Designing a minibinder against an AbiEi family antitoxin

The target was the type IV toxin-antitoxin system AbiEi family antitoxin from Adlercreutzia equolifaciens, possibly a single domain of it.

Target sequence: DQIPATRMVSGSSFVRVSTVGATMLDVAADPDLSGGLDNAATVIAELAWENNRFMDDVLTAAPAHSAAAVRRLGWILEHVAEIDGLDDLARASTKKGASPSYLSPNAPRGGSLNVRWNIFMNKEVDPDI

Starting binder: SPLPPRINIIINIRLPDGGALVVRAIRDVPDPDDPEEVAAEVERVLREALELIPDPEGVRARVYVFQLN

Co-folded model of the target and the binder:
Amino acid sequence: DQIPATRMVSGSSFVRVSTVGATMLDVAADPDLSGGLDNAATVIAELAWENNRFMDDVLTAAPAHSAAAVRRLGWILEHVAEIDGLDDLARASTKKGASPSYLSPNAPRGGSLNVRWNIFMNKEVDPDI
Amino acid sequence: SPLPPRINIIINIRLPDGGALVVRAIRDVPDPDDPEEVAAEVERVLREALELIPDPEGVRARVYVFQLN
């Protein structure tokens, strides 16, 4: 199988081609590009349900992504997509450091701390699933 | 809004051999509430992506579109 790469199409726009797992991390990193956290969670969950071998790609891409991206993805996969087998991703999350992240990049700070993902639950997620 | 209307297009592509790719594009669109304009831009993105795939026959795609701004 060929590894996809980002391509610049022309003019003022481009088309990006990437693996399913790398896309999950990109969506988690900037939920606003998907129309907000609820929509981002929907996209991630549906990608996970349609593709049963995404985790190796996620783990391969995780070192290049922020703590927030990895932690949001982990929480969404566990609680929205209901995926098992997330211990390796949780370990990757731990390697991002001790300071917690926030589930929503735009909502007021607050909420309880999810210890497993080291992320403050500062916004409820209500995906359209 | 002073910024031009934009949409984020995400296409999950299933290859005939069981592989999968995701195509992402952000495009300016004159009226993001007009489903025909949005569909035309999605079609352009999909056709561009399929030109990059060696054997596009039998590809199945799911498309997500989100308005930005």

All structures and binding outcomes here are predictions, with no experimental measurements behind them.

Trial 1 made R14E in the binder's first strand and L52A in its helix. Predicted binding afterward was weaker. Arg14 had hydrogen-bonded to the backbone of target Glu50, while Leu52 had no steady contact. Glutamate may have been repelled by Glu50, but the variant could not be placed reliably on the target. The starting design remained the parent, the best design so far.

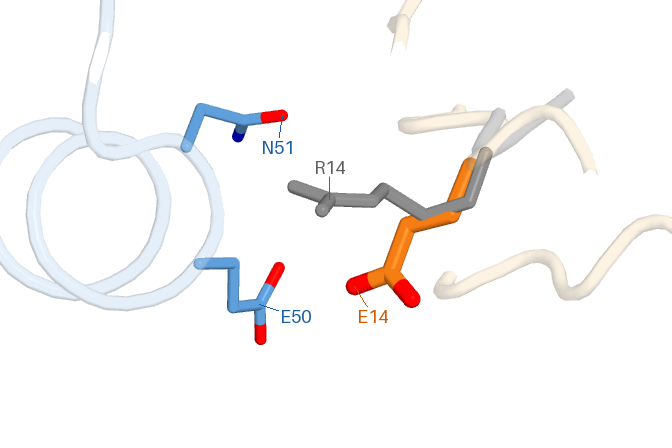
R14E near target Glu50 and Asn51, with the old side chain gray, the new one orange and target residues blue. Here and below, any dashes link polar atoms that lie close in one sampled model; the text counts only contacts that most of the models share.

Trial 2 combined L21M and R24D in the second strand with R62K in the third. Under these changes, computed affinity hardly moved. Met21 still touched target Val17, and Lys62 kept the salt bridges to target Glu46 and Glu50. Asp24 retained backbone pairing with target Arg16, giving up both a salt bridge to target Asp26 and a like-charge encounter with Arg16. Those effects may have cancelled. The parent stayed.

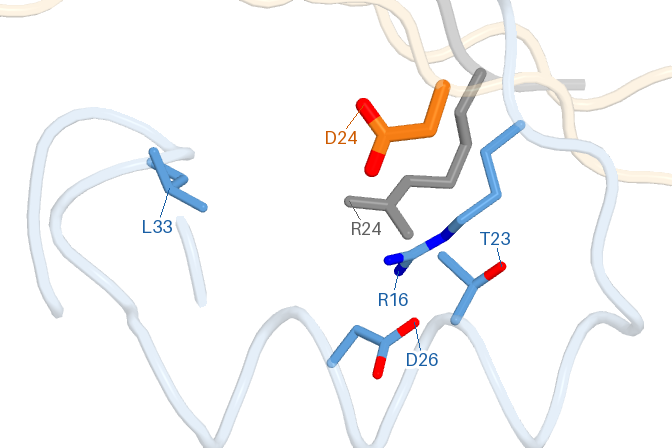
R24D among target Arg16, Thr23, Asp26 and Leu33.

Trial 3 tested L21I, R62K and the helix change E48Q. The modelled effect on binding was favorable. Gln48 packed against target Val15, which glutamate had only grazed, and a neutral amide plausibly suited that nonpolar neighbor better. Ile21 kept the contact with target Val17, while Lys62 bridged only to target Glu50. No change was isolated, and together they formed the new parent.

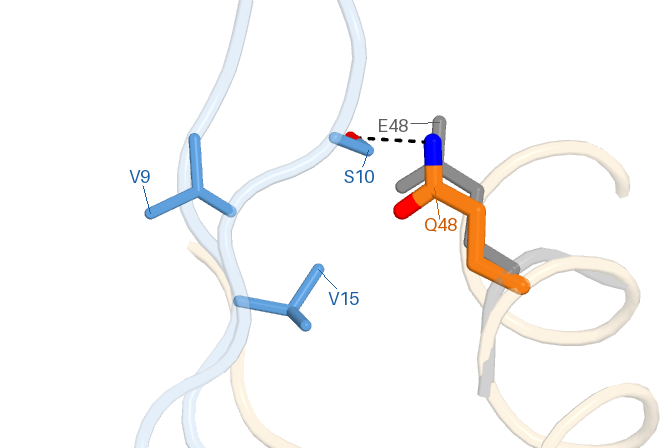
E48Q beside target Val9, Ser10 and Val15.

Trial 4 introduced R14I and R24T. In this mutant, predicted binding was greatly enhanced. Ile14 rested against target Glu50, which arginine had scarcely reached in the parent, and binder Arg60 gained a salt bridge to that glutamate. Thr24 gave up arginine's contacts with target Ser18 and Asp26 but kept backbone pairing with target Arg16, without the nearby like charge. Both new residues are beta-branched and may have steadied their strands. The pair was carried forward.

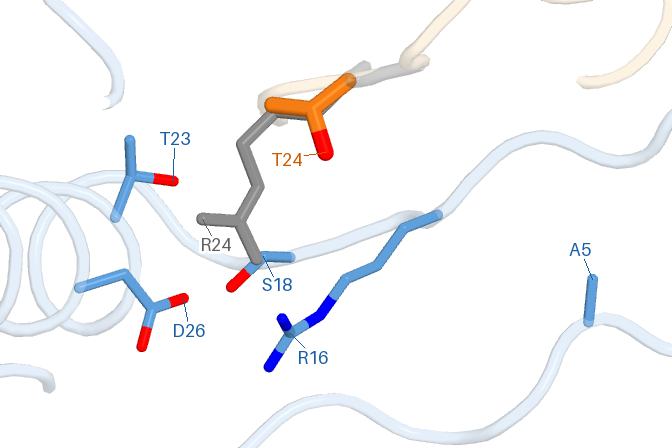
R24T with target Arg16, Ser18, Thr23 and Asp26.

Trial 5 made A25S and R27F in the second strand. Binding afterward was predicted to be much weaker. Like alanine, Ser25 made only glancing contact. Phe27 lay against target Ser13 but could not replace arginine's hydrogen bond to the backbone of target Phe14. Binder Val23 and Gln48 also left target Val15, suggesting a wider loosening along this loop. Neither change was kept.

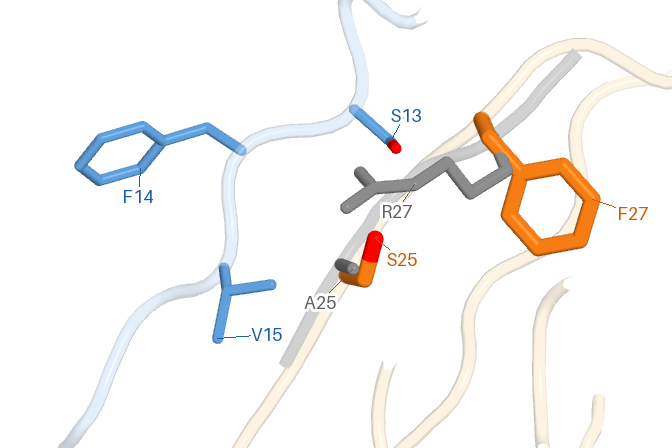
R27F and A25S along target Ser13, Phe14 and Val15.

Trial 6 paired D17Y, in a binder loop, with Q48W. Under this pair, modelled affinity stayed about level. Trp48 spread across target Thr6, Met8, Val15 and Val17, but lost glutamine's hydrogen bond to the backbone of target Ser13. Tyr17 lost a backbone bond to target Arg53, and binder Arg27 lost its bond to target Phe14. Extra packing may have offset the missing bonds. The parent was retained.

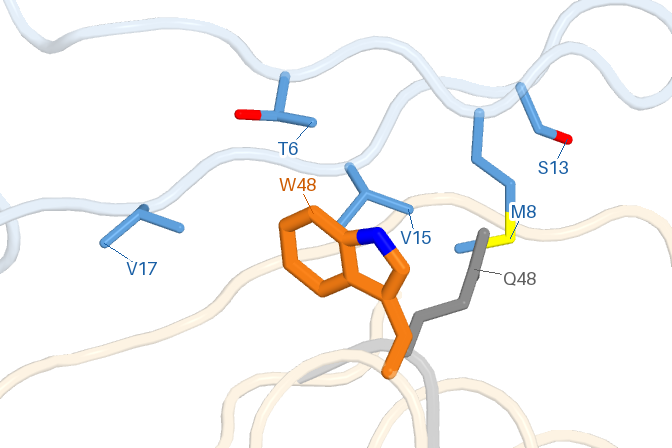
Q48W with target Thr6, Met8, Ser13, Val15 and Val17.

Trial 7 tested G18W and R27L, both in the second strand. Their computed effect on binding was strongly unfavorable. Trp18 touched target Asn52, replacing glycine's backbone bond to target Arg53. Leu27 met target Ser13 but had no side-chain donor for the backbone of target Phe14, and binder Gln48 left the same loop. Losing either glycine's conformational freedom or arginine's bond could have been costly. Both changes were dropped.

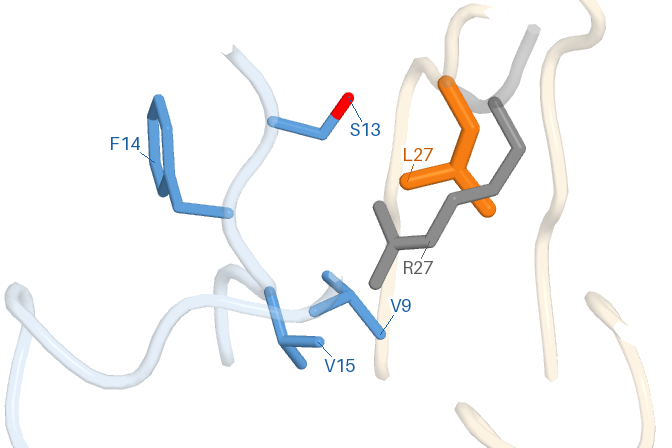
R27L near target Ser13, Phe14 and Val15.

Trial 8 introduced R27K and, in the third strand, Y64H. The mutant's predicted binding was diminished. His64 kept tyrosine's contacts with target Val43 and Glu46 and added a hydrogen bond to target Glu50. Lys27 kept the positive charge but lost the bond to target Phe14, hinting that arginine's reach and shape mattered, although the smaller ring at 64 may also have contributed. The parent stood.

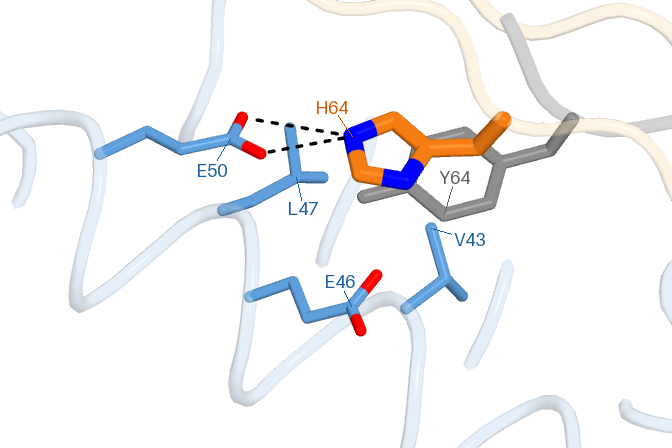
Y64H facing target Val43, Glu46, Leu47 and Glu50.

Trial 9 made N8S in the first strand together with Y64F. Expected binding afterward was about the same. Ser8 preserved asparagine's hydrogen bond to the backbone of target Leu33. Phe64 still lay on target Val43 and Glu46 but no longer hydrogen-bonded to Glu46, suggesting that tyrosine's ring mattered more than its hydroxyl. Neither change was adopted.

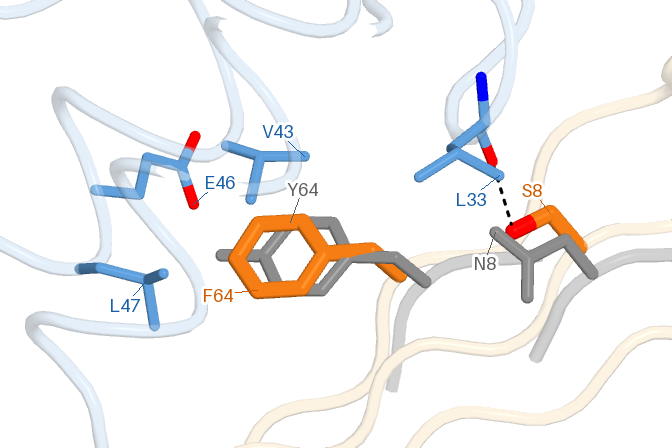
Y64F and N8S with target Leu33, Val43, Glu46 and Leu47.

Trial 10 combined V22T in the second strand with Q48E. Under these changes, predicted affinity fell sharply. Thr22 kept valine's backbone pairing with target Ser18 and its packing on target Val20 and Thr23, adding hydrogen bonds to Ser18, Thr19 and Thr23. Those bonds may not have repaid the cost of burying a hydroxyl. Glu48 lost the bond to target Ser13 and withdrew from target Val15, reversing a change from trial 3. The parent stayed.

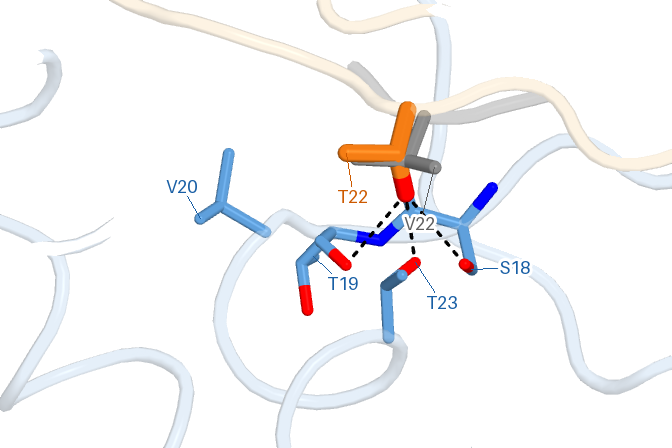
V22T among target Ser18, Thr19, Val20 and Thr23.

Trial 11 tested S1H at the amino terminus, N12L in the first strand and T24S. The modelled effect on binding was very unfavorable. Position 1 made no lasting contact either way. Leu12 extended asparagine's packing on target Leu47 to Glu50, and Ser24 kept backbone pairing with target Arg16. Elsewhere, binder Tyr64 left target Val43 and Gln48 lost its bond to target Ser13. The local contacts did not explain so large a drop, and the variant was discarded.

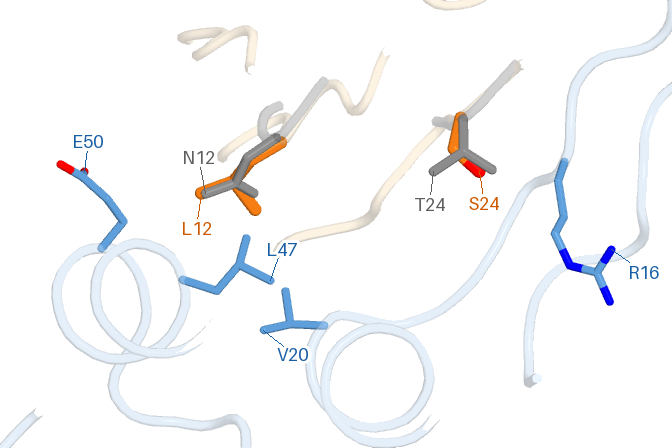
N12L and T24S with target Arg16, Val20, Leu47 and Glu50.

Trial 12 paired N12L with Y64W. This mutant showed enhanced binding in the prediction. Leu12 again covered target Leu47 and Glu50. Trp64 kept tyrosine's packing on target Val43 and Glu46 and a hydrogen bond to Glu46, while also reaching Leu47. Fuller coverage of this helix probably helped, although binder Ile14 lost its packing on Glu50 and Gln48 its bond to target Ser13. The pair entered the parent. Since Leu12 was tolerated here, suspicion for trial 11 shifted toward T24S, as serine favors strands less than threonine does.

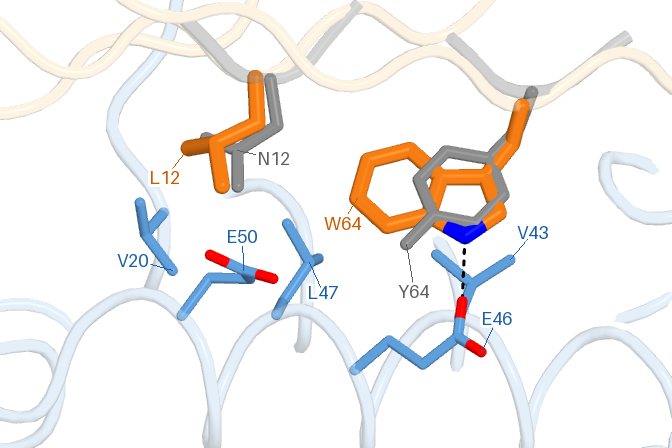
Y64W and N12L against target Val43, Glu46, Leu47 and Glu50.

Trial 13 made I21S and V22W. Computed binding afterward was far weaker. Ile21 had only brushed the target, whereas Val22 paired with target Ser18 and fitted against Val20 and Thr23. The variant had no dependable binding pose, so crowding by tryptophan at this strand pairing was only a plausible explanation. The parent was kept.

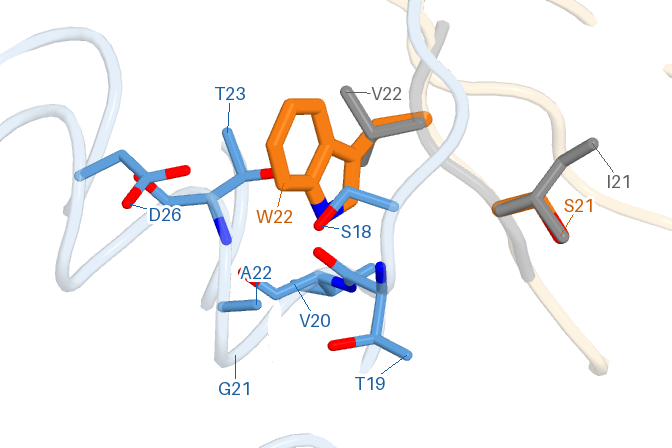
V22W and I21S, overlaid on the parent's pose, near target Ser18, Val20 and Thr23.

Trial 14 combined Q48Y, F66T in the third strand and L68Y in the tail. Under this set, expected affinity declined. Tyr48 kept target Val15 but lost glutamine's contacts with Met8 and Ser10. Thr66 still touched target Ser34 and bonded to the backbone of Leu33, but gave up phenylalanine's packing on Asn39 and Val43. Tyr68 added target Asp32 to its Leu33 contact, apparently too little to compensate. None was retained.

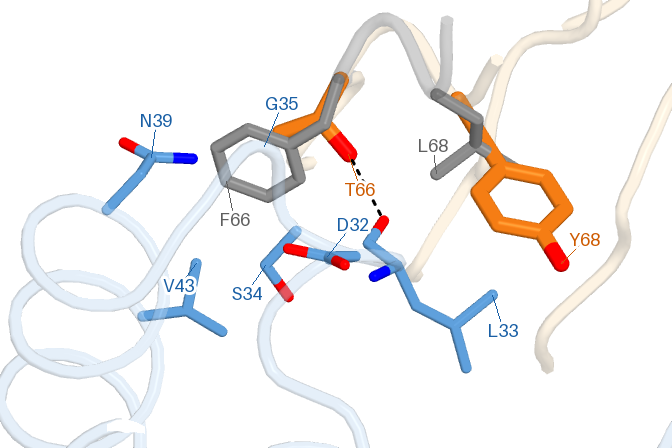
F66T and L68Y with target Asp32, Leu33, Ser34, Asn39 and Val43.

Trial 15 tested I26Y in the second strand and V45I in the helix. The predicted effect on binding was unfavorable. Tyr26 packed on target Leu33, which isoleucine had only skimmed, while Ile45 lost valine's faint contact with target Val15. Binder Asn8 and Arg27 lost their bonds to the target backbone, and binder Val23 left Val15, so the added bulk may have displaced existing contacts. The parent stood.

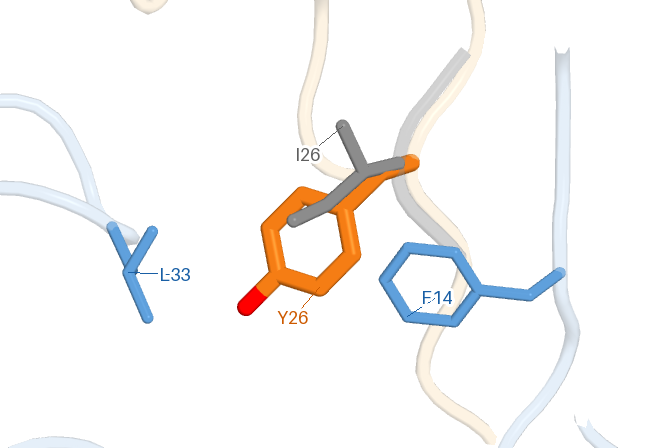
I26Y near target Phe14 and Leu33.

Trial 16 introduced I14K, L52N and the third-strand change R60E. The mutant's modelled binding was greatly diminished. Lys14 formed a salt bridge with target Glu50, where isoleucine had made little contact, but Glu60 lost arginine's bridge to the same residue. Asn52 lost leucine's packing on target Met8. A negative charge near Glu50 and a polar replacement for leucine were both plausible costs. The changes were dropped.

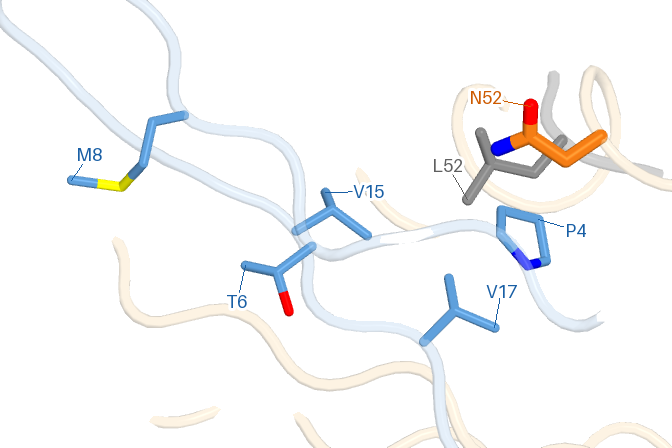
L52N with target Thr6, Met8, Val15 and Val17.

Trial 17 made V45E and E51R in the helix and Q67E in the third strand. Predicted binding afterward was much weaker. Positions 45 and 67 remained in marginal contact with target Val15 and Gly35, respectively, and Arg51 lost a slight contact with target Met8. Binder Val23 and Gln48 both came away from Val15. Charge at 45 may have disturbed this nonpolar patch, though the contacts gave no firm answer. The parent stayed.

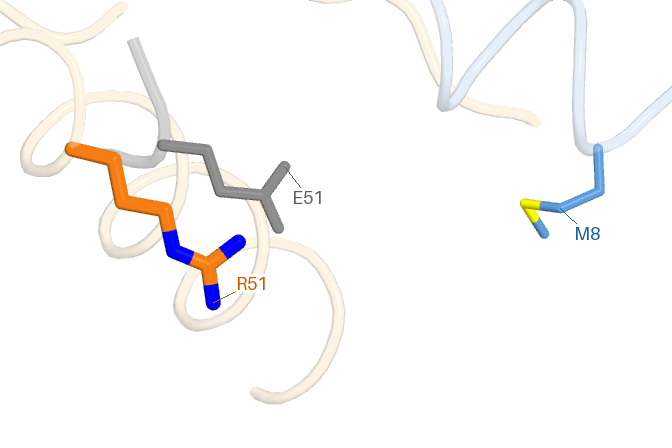
E51R near target Met8.

Trial 18 combined A20E and R27Q in the second strand with Q48L. Under these changes, computed affinity dropped steeply. Glu20 gained a hydrogen bond to target Asn51, which alanine had hardly touched. Gln27 bonded to target Ser13 instead of the Phe14 backbone, and Leu48 kept target Met8 but lost Ser10 and Val15. A poorer hold on this target loop was a likely cause. None was carried forward.

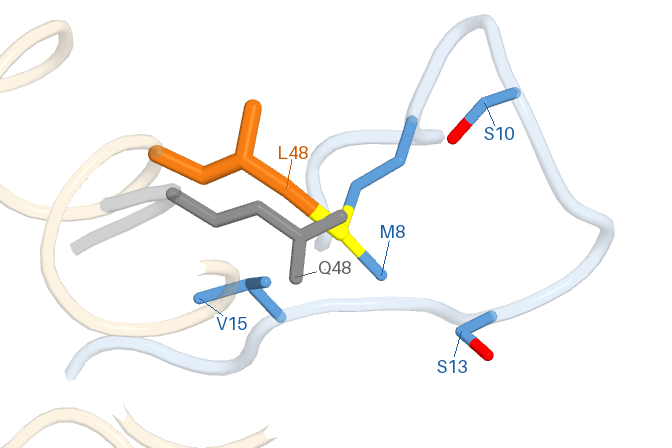
Q48L with target Met8, Ser10, Ser13 and Val15.

The best design was that of trial 12, carrying N12L, R14I, L21I, R24T, E48Q, R62K and Y64W. It had a confidently modelled interface and was predicted to bind far better than the starting design.

Final binder: SPLPPRINIIILIILPDGGAIVVTAIRDVPDPDDPEEVAAEVERVLRQALELIPDPEGVRAKVWVFQLN

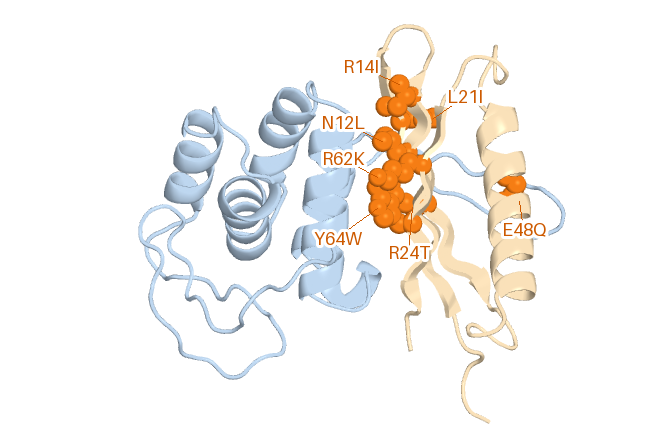
The final complex, with the target pale blue, the binder pale orange and side chains that differ from the start as orange spheres.

The predictions favored a binder strand paired with target Arg16 and Ser18, with compact, nonpolar Val22 and neutral, beta-branched Thr24. Against the target helix bearing Val43, Glu46, Leu47 and Glu50, they favored Leu12 and large aromatics at binder positions 64 and 66, with positive Arg60 and Lys62 meeting the glutamates and isoleucine nearby at 14. Around target Met8 and Val15, they favored packing by binder Val23, Gln48 and Leu52. Binder Arg27 bonded to the backbone of target Phe14, and every variant replacing it fared worse. At target Leu33, either asparagine or serine at binder position 8 supplied a backbone-directed hydrogen bond, with Leu68 packing alongside.

The predictions disfavored variants with negative charge near target Glu50 or Val15, a polar or bulky residue at binder position 22, or small replacements at 52 or 66. Because changes always came in groups, these preferences remain inferences. New hydrogen bonds or packing contacts often failed to improve predicted binding when established contacts were lost in exchange.